A tryptophan lines the hydrophobic pocket of this target, a peptidyl-prolyl cis-trans isomerase, in the company of tyrosines, phenylalanines and a valine. The binder is a nanobody (VHH), altered by one or two swaps at a time. All structures and all gains or losses in binding are computed predictions, with no measurement to confirm them.

Target sequence: MNGMKVETLKQGSGEESKNGDTVNVHYTGTLEDGTKFDSSVDRNQPFSFTLGAGQVIKGWDLGVLGMKIGEKRKLTIPSDLGYGSTGTPGGPIPPNATLIFEVELLGINN

Starting nanobody: QVQLVETGGGLVQPGGSLRLSCTASGFTVSKNEMTWYRQAPGKQRELVAVINALDGATNYTDSVRGRFTISRDNTKNMVYLQMNSLKPEDTAVYYCNVPLSPSWGQGTQVTVSS

Numbering is sequential along each chain and follows no antibody scheme. In the starting model, Leu100 of CDR3 sits in the pocket against target Trp60, while CDR1 and CDR2 lie along the target's Pro46 to Thr50 stretch. Each step is compared with the parent sequence, meaning the best design so far.

Step 1 is N52Q in CDR2, and it ranks lower. Binder Asn52 hydrogen-bonds to the backbone of target Pro46. Glutamine carries the same amide one carbon farther out and may overshoot, though it cannot be placed reliably in the model. Asn52 stays.

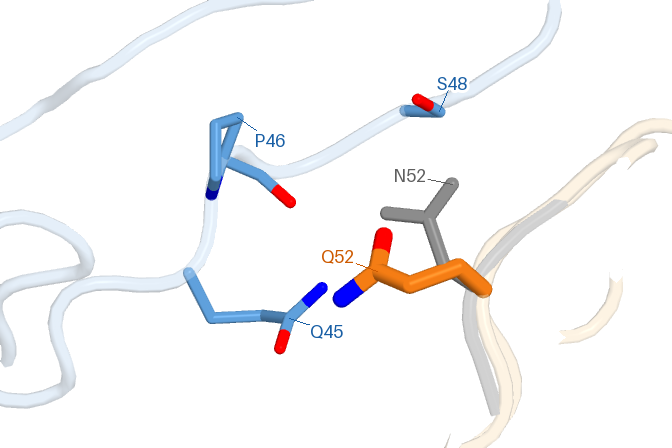
N52Q laid onto the earlier design's pose, with the old side chain gray, the new one orange and target Gln45, Pro46 and Ser48 blue. Only one of the repeated predictions is pictured each time, with dashes for its possible hydrogen bonds; only those that persist from model to model count as bonds in the text.

Step 2, E33D+N59H, is expected to enhance affinity. In CDR1, Asp33 keeps the glutamate's packing on target Phe47 and its backbone pairing with Ser48, adding packing on Ser48 and a hydrogen bond to that residue's backbone. In CDR2, His59 rests against target Arg43, which Asn59 only grazed. Binder Leu54 loses contact with target Thr22. Either swap could account for the gain, and both enter the parent sequence.

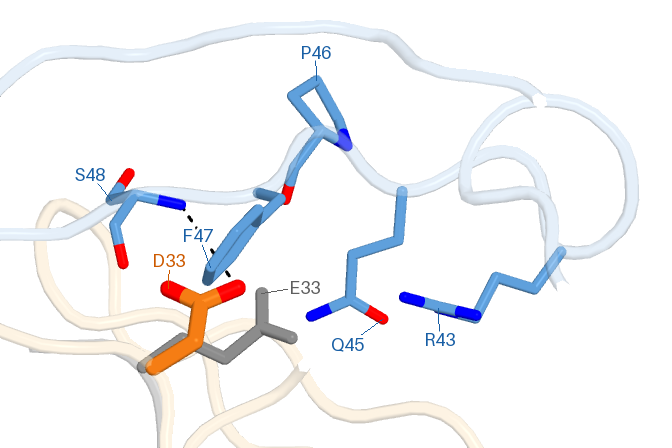
E33D beside target Arg43, Gln45, Pro46, Phe47 and Ser48.

Step 3 makes P102R in CDR3, and predicted affinity is higher. The proline lay against target Val56, whereas the arginine lies against Ile57, and framework Gln44 gains contact with target Pro92. A long, flexible side chain may let the nanobody settle more comfortably. Arg102 is carried forward.

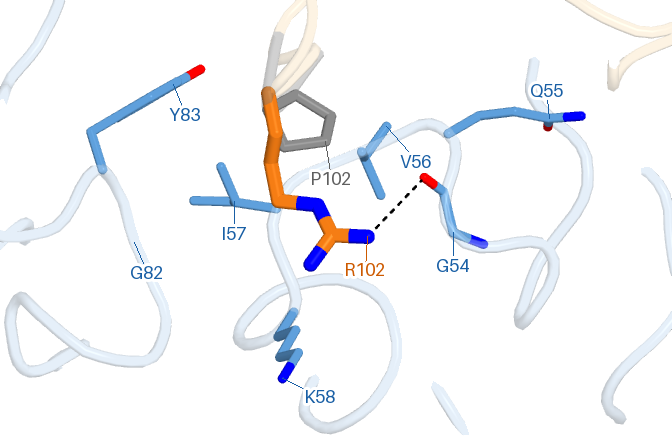
P102R near the target's Gly54 to Lys58 segment, Gly82 and Tyr83.

Step 4, N52R, is far inferior by the score. Binder Asn52 now hydrogen-bonds to target Ser48 as well as the Pro46 backbone, and arginine trades those bonds for packing on Gln45. Nearby, binder Leu54 and Ala57 lose their contacts with target Ser48 and Gln45, which suggests that the bulk displaces CDR2. New contacts with target Gly54 and Gly90 do not compensate.

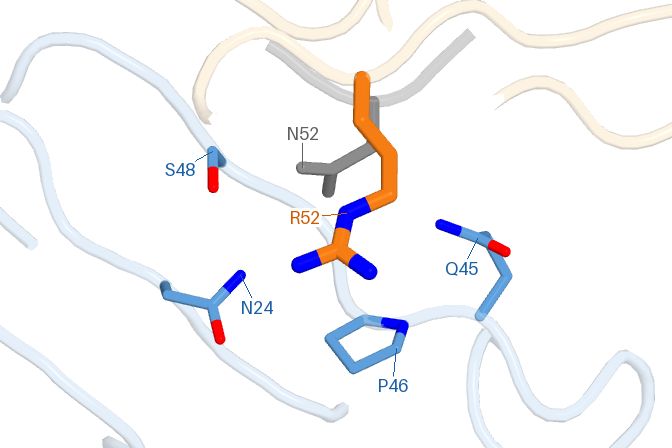
N52R with target Asn24, Gln45, Pro46 and Ser48.

In step 5, H59N restores the original residue and ranks lower. Histidine packs against target Arg43 and bonds through its backbone to Gln45. Asparagine bonds to the Arg43 backbone instead, and binder Gln44 leaves target Pro92. This isolates one swap from step 2 and shows that His59 helps in the current parent sequence, perhaps by offering the arginine a flat ring.

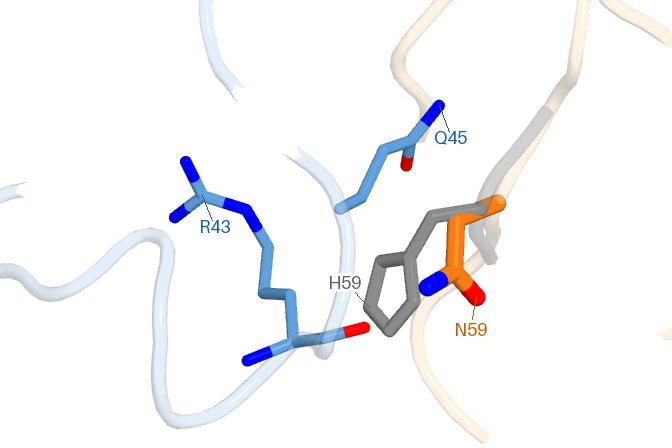
H59N next to target Arg43 and Gln45.

Step 6 tries P99L in CDR3, which is expected to reduce affinity. Both residues lean on target Phe47, so the contacts do not explain the difference. Proline's rigidity may help position the neighboring binder Leu100.

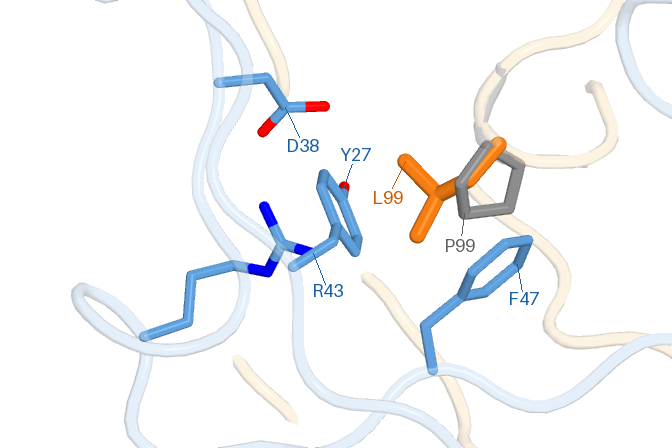
P99L among target Tyr27, Asp38, Arg43 and Phe47.

With K31V in CDR1, step 7 gives lower predicted affinity. Lysine only brushes target Thr22 and Ser48 to Thr50, while valine gains a backbone hydrogen bond to Thr50. The contacts leave the drop unexplained, a reminder that an added bond need not improve a design.

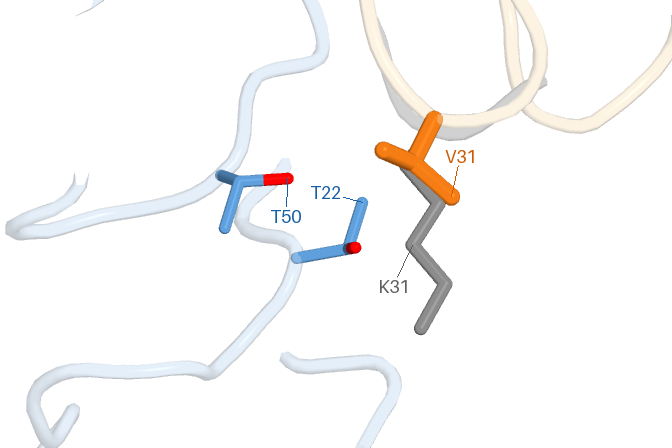
K31V near target Thr22 and Thr50.

Step 8, R102F, is inferior by the score. Phenylalanine keeps the contact with target Ile57 and adds Tyr83, but binder Gln44 loses target Pro92. Since arginine outranks both proline and phenylalanine, flexibility or charge may matter more than hydrophobicity at this rim of the pocket.

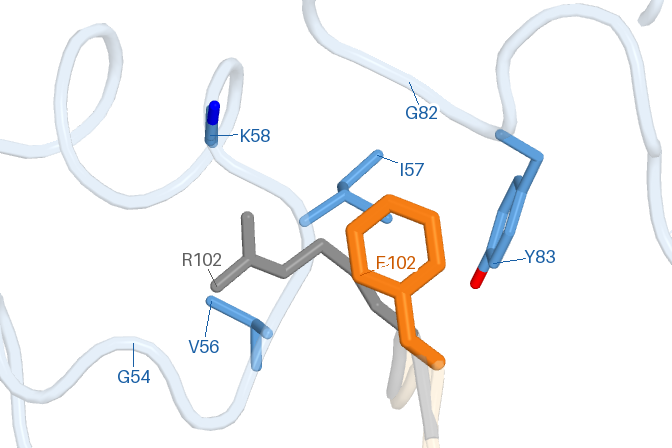
R102F with target Val56, Ile57, Lys58 and Tyr83.

Step 9 introduces N32K in CDR1, and predicted affinity is much lower. Binder Asn32 sits against target Phe49 and hydrogen-bonds to the Thr50 backbone. Lysine has no dependable modelled position, but a long, charged chain is plausibly a poor substitute for a compact amide so close to the strand.

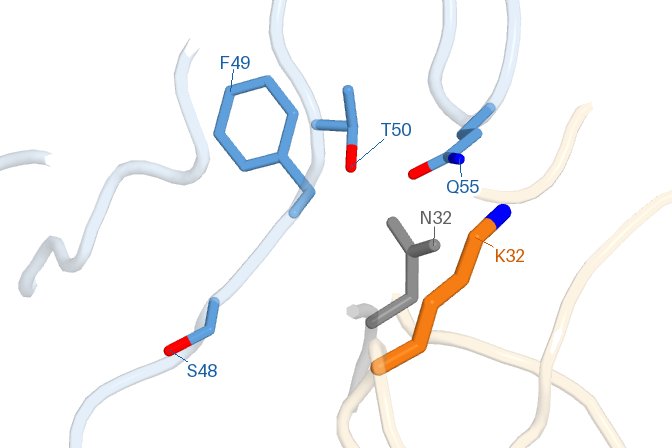
N32K beside target Ser48, Phe49, Thr50 and Gln55.

Step 10, L54Y+L100W, ranks far lower. In the parent sequence, Leu54 of CDR2 touches target Thr22, Asn24 and Ser48. Binder Leu100 nestles among target Tyr27, Phe47, Val56, Trp60 and Phe101, with its backbone bonded to Ile57 and Tyr83. Neither new ring is placed with confidence. Tryptophan may overfill the pocket, but the loss cannot be assigned to either swap alone.

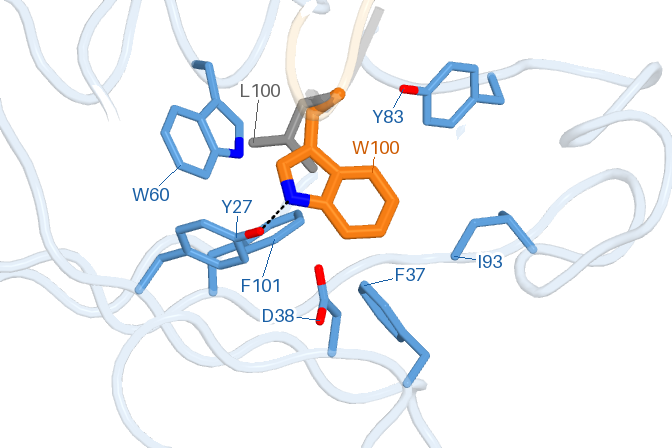
L100W among target Tyr27, Phe37, Trp60, Tyr83 and Phe101.

Step 11 applies N52Q to the current parent sequence and is expected to reduce affinity sharply. Glutamine merely skims target Gln45 and Pro46, without the asparagine's bonds to Pro46 and Ser48. Binder Leu54 and Ala57 lose the same contacts as in step 4, and His59 shifts its packing from target Arg43 to Gln45. Although framework Gln39 gains target Gly90, one extra methylene appears enough to unsettle CDR2.

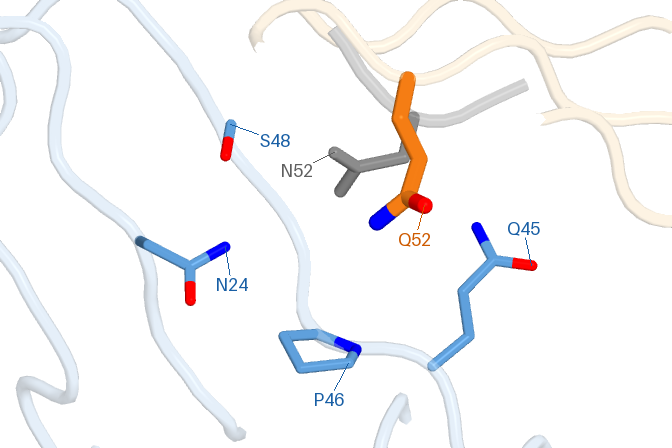
N52Q with target Asn24, Gln45, Pro46 and Ser48.

Step 12 combines S101P+R102T in CDR3, and the pair is far inferior by the score. Binder Ser101 has only glancing contact with target Gln55, Val56 and Tyr83, while Arg102 rests on target Ile57. Where the replacements sit is uncertain. Proline could distort the backbone beside binder Leu100, and threonine could be too short, but their effects are not separated.

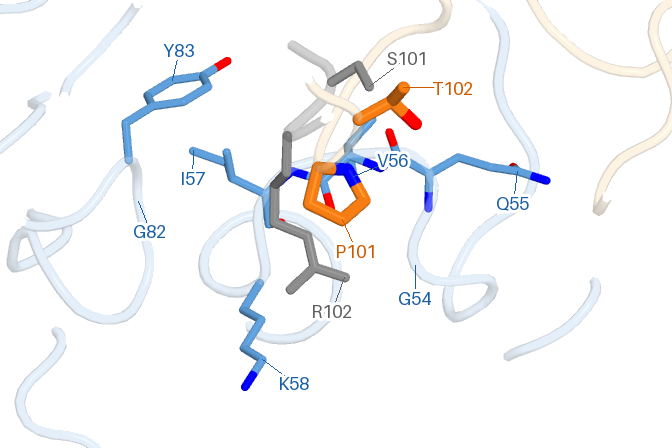
S101P+R102T laid onto the earlier design's pose, near target Gln55, Val56, Ile57 and Tyr83.

For L100P in step 13, predicted affinity is far lower. The leucine both fills the pocket and pairs its backbone with target Ile57. The model gives no trustworthy placement for proline, but its short ring and lack of a backbone NH probably compromise both roles.

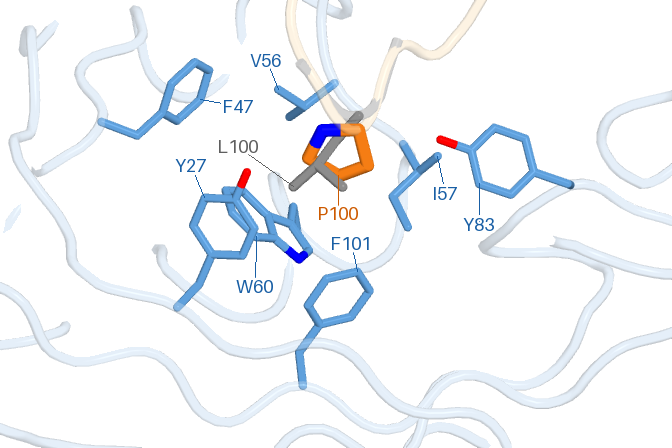
L100P amid target Tyr27, Phe47, Val56, Ile57, Trp60, Tyr83 and Phe101.

Step 14, N52Y, ranks much lower. Tyrosine lies against target Gln45 and gives up the bonds to Pro46 and Ser48. The binder gains contacts with target Gln55 and Thr50 but loses packing at Pro92, Arg43 and Ser48. Glutamine, arginine and tyrosine all fall behind here, suggesting that the site calls for asparagine's short polar reach.

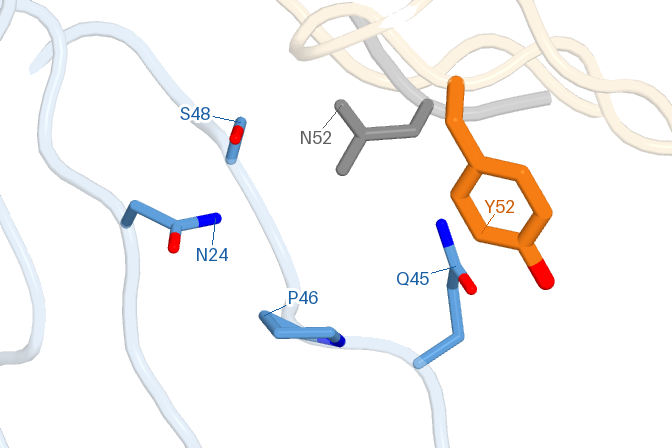
N52Y near target Asn24, Gln45, Pro46 and Ser48.

Step 15 is D33M, expected to reduce affinity greatly. Binder Asp33 packs on target Phe47 and Ser48 and bonds to the Ser48 backbone through both its main chain and its side chain. Methionine's position is unresolved, but it lacks the carboxylate, which may explain the loss. The parent sequence remains that of step 3.

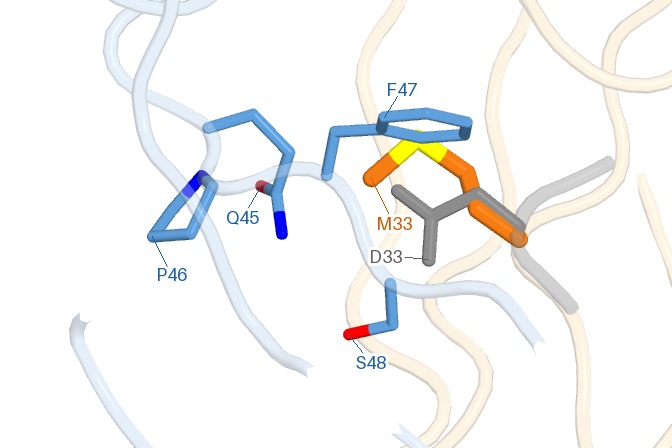
D33M beside target Gln45, Pro46, Phe47 and Ser48.

Step 16 makes F27T in CDR1, which is far superior by the score. Phenylalanine simply packs against target Gln55, whereas threonine hydrogen-bonds to it. The backbone of binder Gly26 also gains a bond to that glutamine, and binder Asn32 gains one to target Thr50. A small hydroxyl side chain seems to suit the polar amide better and may let CDR1 fit more closely. The swap is kept.

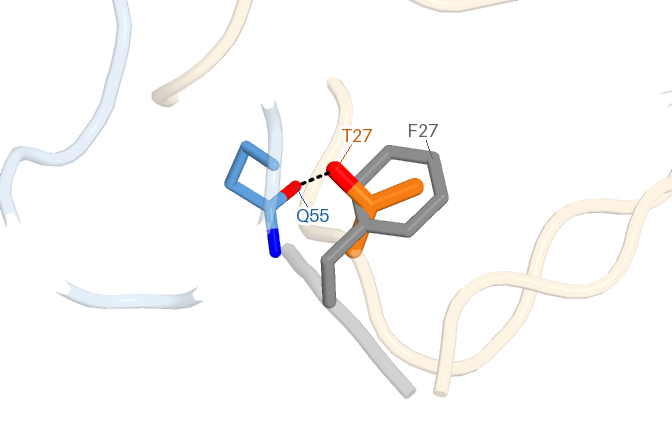
F27T next to target Gln55.

The best design overall is F27T+E33D+N59H+P102R, which ranks far higher than the start and has a confidently predicted interface.

Final nanobody: QVQLVETGGGLVQPGGSLRLSCTASGTTVSKNDMTWYRQAPGKQRELVAVINALDGATHYTDSVRGRFTISRDNTKNMVYLQMNSLKPEDTAVYYCNVPLSRSWGQGTQVTVSS

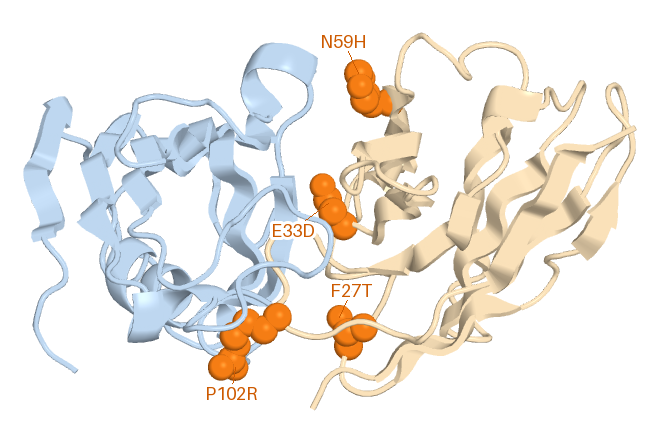
The whole final complex, with the target pale blue, the binder pale orange and the side chains of F27T+E33D+N59H+P102R as orange spheres.

Against this target, the predictions favor a leucine at binder position 100 in the Trp60 pocket, with its backbone free to bond to target Ile57 and Tyr83, and with binder Pro99 and Arg102 around it. Along the target's Pro46 to Thr50 stretch, they favor short hydrogen-bonding side chains, namely binder Asn32, Asp33 and Asn52. Target Gln55 is better served by a small polar partner such as binder Thr27, and target Arg43 by the ring of binder His59. The predictions argue against longer side chains at binder positions 32 and 52, methionine at 33, valine at 31, leucine at 99, proline at 100, and phenylalanine at 27 or 102.